A tyrosine on one of the target's helices offers an antibody both an aromatic ring to lean on and a hydroxyl to hydrogen-bond with. The target is a bacterial four helix bundle protein, and the binder is an antibody Fv. All structures and outcomes here reflect a computed view of the interface, not an experiment.

Target: MAAITRFEDILAWQKGRELTQLIYRCSRQDDFARDFALKDQIRRASISITSNIAEGFERDGNKEFVQFLSHAKASCGEVRSQLYVAYDERYLDEPEFEDLQNKCREISRLINGFINYLNKSDFRGRKYIRELREPYMVDSQIC

Starting Fv: VH: QVQLVQSGAEVKKPGASVKVSCKAFGYTSTFSDIHWVRQAPGQGLEWVGWISLSFGYKNYAQKFQGRVTMTRDTSISTAYMELSRLRSDDTAVYYCARRSYVVIAFLIWGQGTMVTVSS VL: DIQMTQSPSSVSASVGDRVTIACRASESMLIIINWYQQRPGKAPQLLIYADDKLQSGVPSRFSGSGSGTDFTLTINSLQPEDFATYYCQQVMISPVTFGGGTKLEIK

Structure prediction before any mutation:
Amino acid sequence: MAAITRFEDILAWQKGRELTQLIYRCSRQDDFARDFALKDQIRRASISITSNIAEGFERDGNKEFVQFLSHAKASCGEVRSQLYVAYDERYLDEPEFEDLQNKCREISRLINGFINYLNKSDFRGRKYIRELREPYMVDSQIC
Amino acid sequence: QVQLVQSGAEVKKPGASVKVSCKAFGYTSTFSDIHWVRQAPGQGLEWVGWISLSFGYKNYAQKFQGRVTMTRDTSISTAYMELSRLRSDDTAVYYCARRSYVVIAFLIWGQGTMVTVSS
Amino acid sequence: DIQMTQSPSSVSASVGDRVTIACRASESMLIIINWYQQRPGKAPQLLIYADDKLQSGVPSRFSGSGSGTDFTLTINSLQPEDFATYYCQQVMISPVTFGGGTKLEIK
Repeated sequence: MAAITRFEDILAWQKGRELTQLIYRCSRQDDFARDFALKDQIRRASISITSNIAEGFERDGNKEFVQFLSHAKASCGEVRSQLYVAYDERYLDEPEFEDLQNKCREISRLINGFINYLNKSDFRGRKYIRELREPYMVDSQIC
Repeated sequence: QVQLVQSGAEVKKPGASVKVSCKAFGYTSTFSDIHWVRQAPGQGLEWVGWISLSFGYKNYAQKFQGRVTMTRDTSISTAYMELSRLRSDDTAVYYCARRSYVVIAFLIWGQGTMVTVSS
Repeated sequence: DIQMTQSPSSVSASVGDRVTIACRASESMLIIINWYQQRPGKAPQLLIYADDKLQSGVPSRFSGSGSGTDFTLTINSLQPEDFATYYCQQVMISPVTFGGGTKLEIK
């Protein structure tokens, strides 16, 4: 019937979008909003999750897609680490902190599922298997 | 232990709306994702959409876009699914289910709510 | 949408038999499969997640296998409580989709 045609249908992207909305909501609160450095860093890291998933989906090769997914996973880990700082500073209570931690873990598992699948299918797949071009993939893709 | 308890059976006429509730008991988190799945008599399972209890983020199956509204009330740990402009083919048992973050599957299900749309 | 095709739609078997239920996904790219058991009048219950992992409390006579587009649920040595309907599911790509179900009946 329908092939996968849009990154918006990818659960990892949907969950990343939800996490970004939650990060913006939490970091808009009085104490957190006044911590400009942490607020800026965690917001950028959360946006990078969905941006990397979307960009990787739009690329021609599995190797490129895997590399962007790896960057998305790294950004997810960055958010999860920065949440500890927000918790230690009392910007989040324990239930909020634990829920956000669990959402990050879920996203990381979903991204890993994609990576593992793409790596398995590189000899059986019909698209998304390409050698990575060095100039396109220089460190500007790392959060 | 978490349980999901749904509102009782409903009988509706075509063109009406129905609102089904799903209350979480055994509170362990206010940030649950609640999925809605329906099953017409003698048929298989059909996903309707999901809502985040914590912030109300929603995603609906395209088939239901424009007819379904999912809401929540975090003070009583309850999610709602409202389906409007009912047709006879909306007759089904409507389940709520909680997706596990660890196993990425629907681990905990409500008991189901029968909605009958009669001409 | 990812189509999940189950076969057979029903199977008649005796206690002690081995039964295999198949599930085929229309796309192989990003599929992780869950399996559910549904008894008449009851909600579905998770049996197998991530293709082949048993949910806690599920008897070891249940197993899942497969990769790519082709997945199977196997029940070794059927018990009376195993007569139910079984569904496969994918959750990776919206919309979440289920197989059409396989009804397992007493012979």

Numbering runs sequentially along each chain. Binder residues carry VH or VL, and unprefixed residues belong to the target. At the start, VL covers that tyrosine, Y117, along with I10, L110 and F114, while VH faces a more charged surface around K15, E18 and E106. Each variant is built on and compared with the reference, the best design so far.

In the presence of VL M29F, predicted binding to the target is enhanced. The methionine in CDR-L1 lies against I4 and Y128, whereas the phenylalanine, in a shifted pose, settles among target T5, I10, F57, F65 and F114. A nonpolar ring probably suits this aromatic cluster. VL L30 also gains a backbone hydrogen bond to Y117, and VL I32 comes to rest against that residue. This variant becomes the reference.

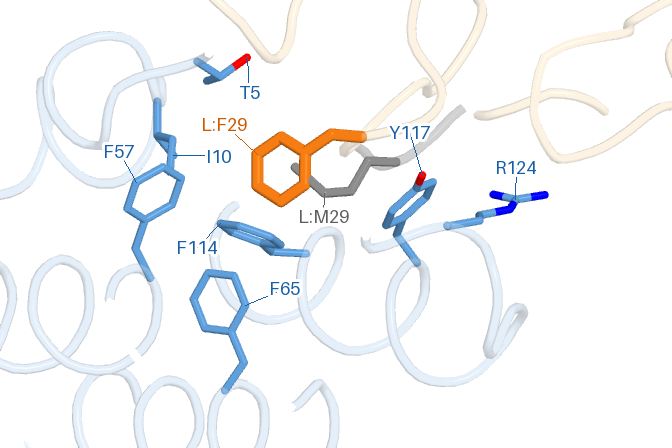
VL M29F, with the old side chain in gray, the new one in orange, and target residues including I10, F57, F65 and F114 in blue. Here and below, any dashes link polar atoms that lie close in one sampled model; the text goes by what most predictions agree on, which may be fewer bonds.

With VL F29Y, the binder is predicted to hold the target far less tightly. No reliable pose emerges, so there are no new contacts to compare. The only addition is a hydroxyl, which may be too bulky or too polar for the cluster around the phenylalanine.

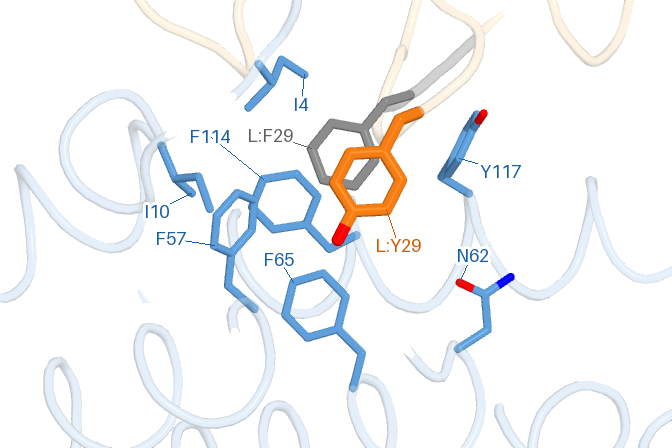
VL F29Y with target I10, F57, N62, F65 and F114.

VH N59Q with VL F29M/I32Q: a probable impairment of modelled binding. VL M29 makes a backbone hydrogen bond to Y117 but gives up the aromatic cluster, and the pose moves. VL Q32 loses the isoleucine's contact with Y117 and only grazes G113, while VH position 59 skims Q14 either way. Lost hydrophobic contact in CDR-L1 is the likeliest cause, though the mutations are not tested separately.

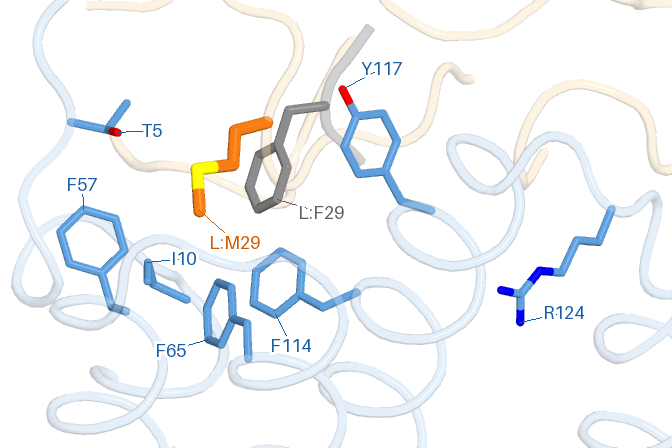
VL F29M with target I10, F57, F65, F114 and Y117.

The VH F55S/Y57F variant's affinity is estimated to be far higher than that of the reference. In CDR-H2, VH F55 lies against E18, L22 and R25; serine stays in contact with E18 and L22 and adds a hydrogen bond to E18. VH Y57 hardly reaches R17, but phenylalanine lies along R17, E18 and Q21, and VH W50 now meets K15. The smaller residue may let the neighboring ring approach the helix, although neither mutation can be credited alone. Both are carried forward.

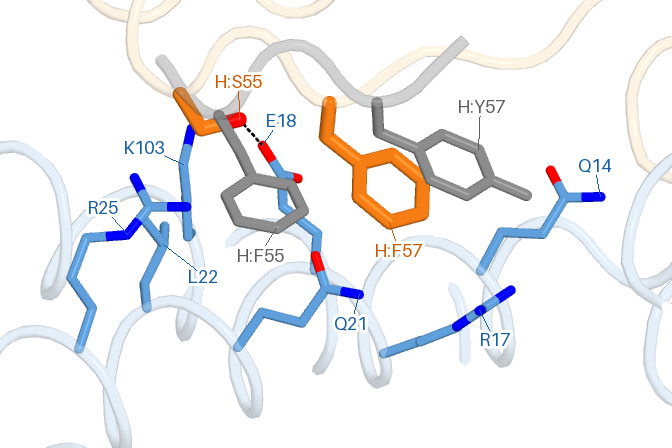
VH F55S/Y57F with target R17, E18, Q21, L22 and R25.

In the presence of VH T30Y/S54N and VL S94N, computed binding is diminished. VH position 30 has no lasting contact before or after, and VH N54 keeps the serine's hydrogen bonds to D99 and K103. In CDR-L3, VL N94 retains the backbone bond to D9 but trades packing there for a hydrogen bond to Q14. VH F31 also leaves E98. These small changes do not clearly explain the decline.

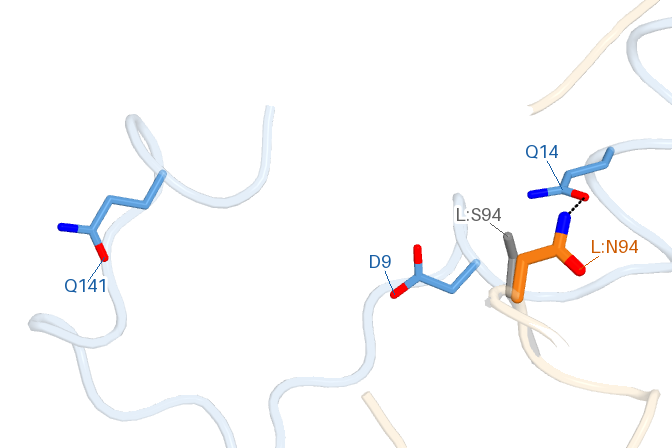
VL S94N with target D9, Q14 and Q141.

With VH S55Y/I104S, the binder is expected to bind far less tightly. The tyrosine keeps L22 and hydrogen-bonds to D99, but the serine's bond to E18 disappears, as does the one from VH S54 to D99. In CDR-H3, VH S104 scarcely reaches L110, which the isoleucine rests against. Crowding in CDR-H2 and the lost hydrophobic contact could both contribute.

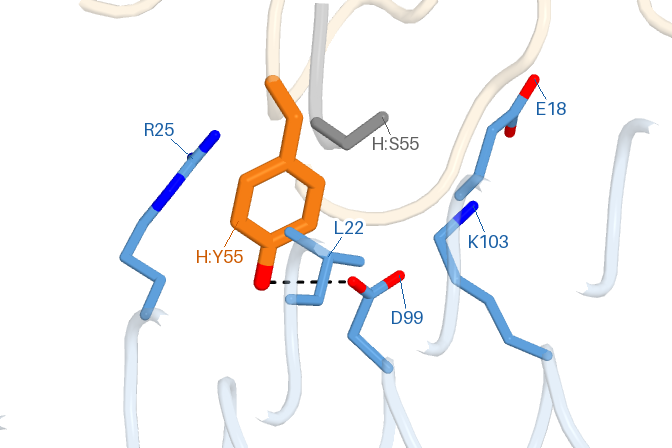
VH S55Y with target E18, L22 and D99.

VH F57N with VL D51R/V91I: a likely loss of predicted affinity. VH N57 contacts E18 and hydrogen-bonds to Q21 but no longer covers R17. In CDR-L2, VL D51R removes a salt bridge with K120 and supplies no stable replacement, while VL position 91 remains at the fringe of L11. The pose shifts, and either the missing ring or the charge reversal may be responsible.

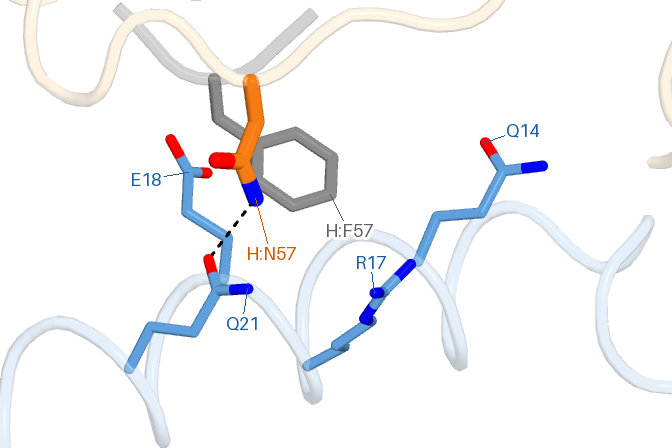
VH F57N with target Q14, R17, E18 and Q21.

The VL D51E variant's affinity is estimated to be close to that of the reference. Glutamate keeps the charge but loses the K120 salt bridge, and contact with Y117 passes from VL I32 to VL I31. The bridge therefore seems to contribute little. The reference keeps its aspartate.

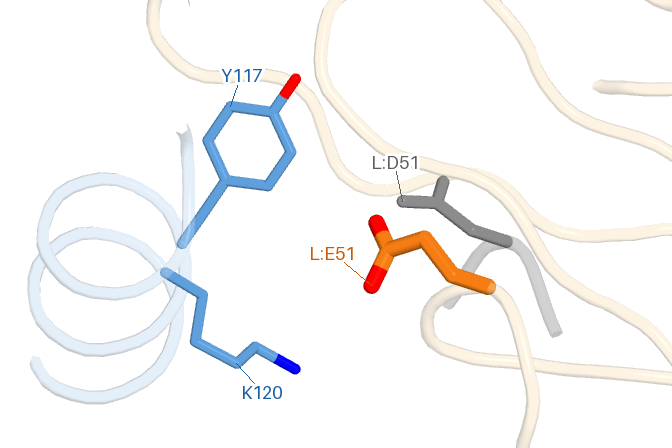
VL D51E with target Y117 and K120.

In the presence of VH F31S/R99L and VL S94T, modelled binding is enhanced. VL T94 preserves the backbone pairing with D9 and adds hydrogen bonds to the D9 backbone and to Q14. In CDR-H1, VH S31 gives up the ring's packing against E98, D99 and N102. In CDR-H3, VH L99 only brushes L11 and loses the arginine's salt bridge with E106, but it also removes a positive charge near K15. VH W50 gains contact with L11 and a hydrogen bond to Q14, which VH F57 now touches too. The added bonds and reduced repulsion plausibly outweigh the losses, and all three mutations enter the reference together.

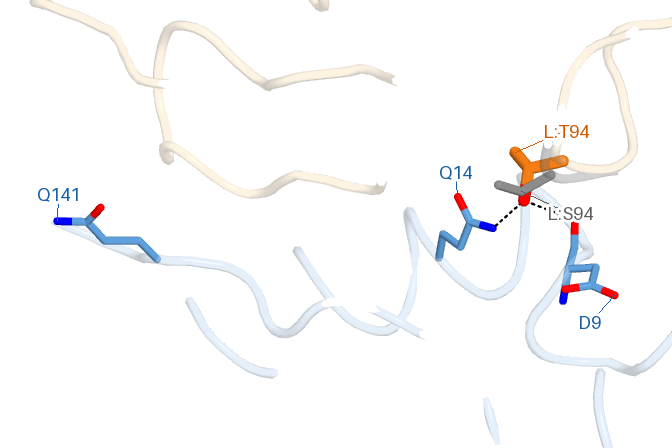
VL S94T with target D9, Q14 and Q141.

With VH G56I and VL I32T, the binder is predicted to bind less tightly. VH position 56 exchanges a glancing contact with Q141 for one with R25, and VL T32 retains little of the isoleucine's contact with Y117. As the pose moves, VL F29 leaves I10 and F114, and VL L30 loses its backbone bond to Y117. A loosened CDR-L1 may explain the result, but either mutation could set it off.

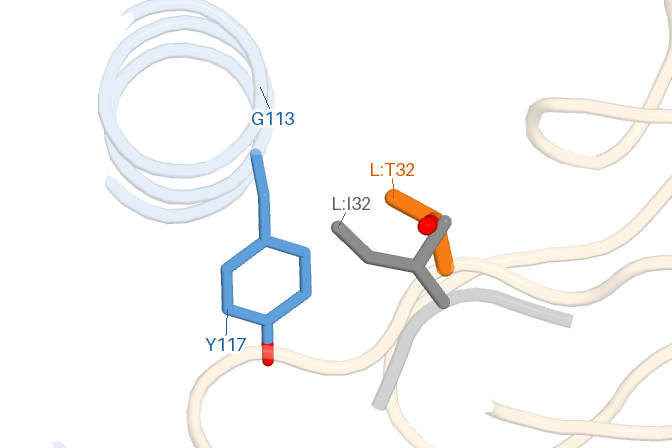
VL I32T with target G113 and Y117.

VL I32L/I93F: probably a wash for computed binding. VL L32 keeps Y117 and adds G113, while VL F93 keeps T5, D9 and I10 and adds F114. In the shifted pose, however, VL E27 and VL S28 lose their respective hydrogen bonds to T5 and Y117, and VL F29 leaves I10. Gains and losses seem to cancel, and the reference stands.

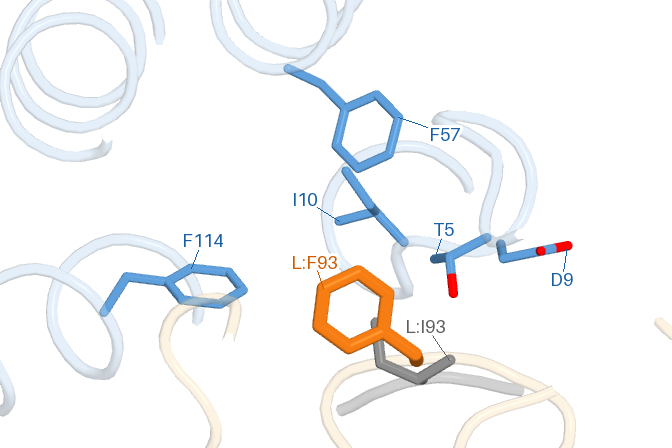
VL I93F with target T5, D9, I10 and F114.

The VH K58T variant's estimated affinity is about that of the reference. The lysine's backbone hydrogen-bonds to S140 in the target's C-terminal loop, whereas threonine makes no persistent contact. That bond appears dispensable, and the mutation is not kept.

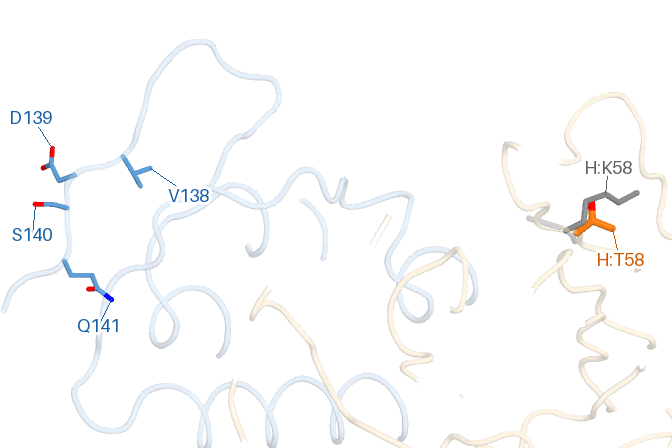
VH K58T with target V138, D139, S140 and Q141.

In the presence of VH G56S, predicted binding is essentially unaffected. The glycine only skims Q141, and serine finds no steady partner, suggesting that this CDR-H2 position tolerates a small side chain without using it. The glycine stays.

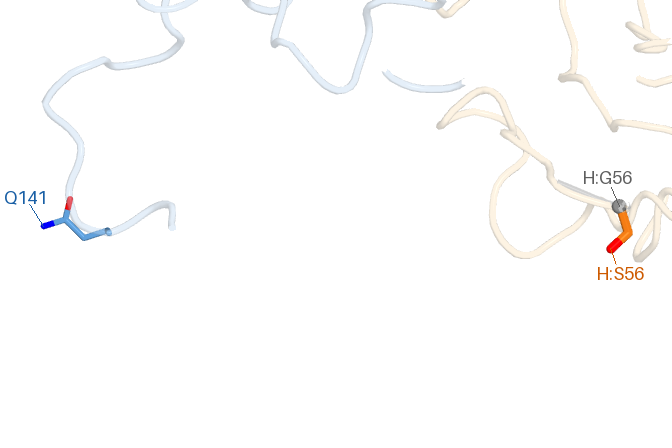
VH G56S with target Q141.

With VH K58T/L99M/V102T, the binder is expected to bind about as tightly as the reference. The S140 bond is lost again, and VH F57 leaves Q14. In CDR-H3, VH positions 99 and 102 remain marginal to L11 and R109, respectively, which may be why the substitutions matter little. None is carried forward.

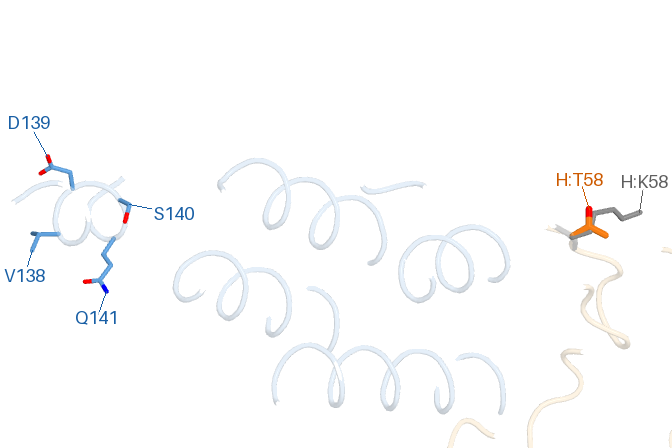
VH K58T with target residues V138 through Q141.

The best design overall combines VH F31S/F55S/Y57F/R99L with VL M29F/S94T. It is predicted to bind far better than the start, and its interface is modelled with confidence.

Final Fv: VH: QVQLVQSGAEVKKPGASVKVSCKAFGYTSTSSDIHWVRQAPGQGLEWVGWISLSSGFKNYAQKFQGRVTMTRDTSISTAYMELSRLRSDDTAVYYCARLSYVVIAFLIWGQGTMVTVSS VL: DIQMTQSPSSVSASVGDRVTIACRASESFLIIINWYQQRPGKAPQLLIYADDKLQSGVPSRFSGSGSGTDFTLTINSLQPEDFATYYCQQVMITPVTFGGGTKLEIK

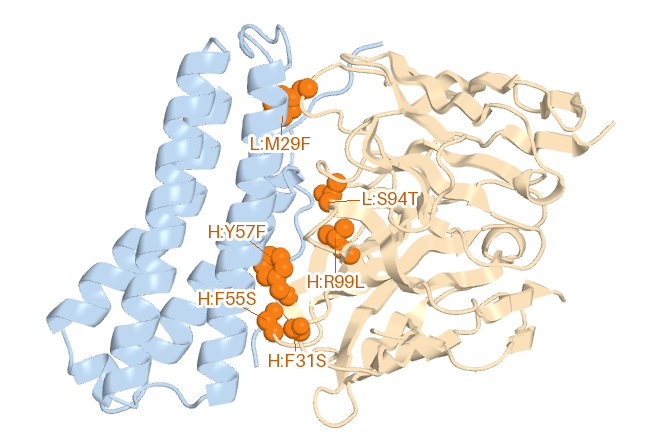
The whole final complex, with the target in pale blue, the binder in pale orange, and side chains that differ from the start as orange spheres.

On the target's hydrophobic patch, the predictions favor phenylalanine at VL 29, the only improvement isolated by a single mutation. Nonpolar side chains at VL 30 and 32 accompany it against Y117. CDR-L3 pairs its backbone with L11 and D9 through VL 92 and 94, and the best design has threonine at VL 94, bonding to both D9 and Q14.

On the charged surface, the favored combination is serine at VH 55 for E18 and phenylalanine at VH 57 along R17, E18 and Q21, supported by VH W50 against L11 and K15 and VH I104 against L110. The peripheral bonds to K120 and S140 appear optional. The predictions argue most directly against tyrosine or methionine at VL 29. Less certainly, since these changes come in combinations, they disfavor bulk at VH 55 or 56 and polar replacements at VH 57, VH 104 or VL 32.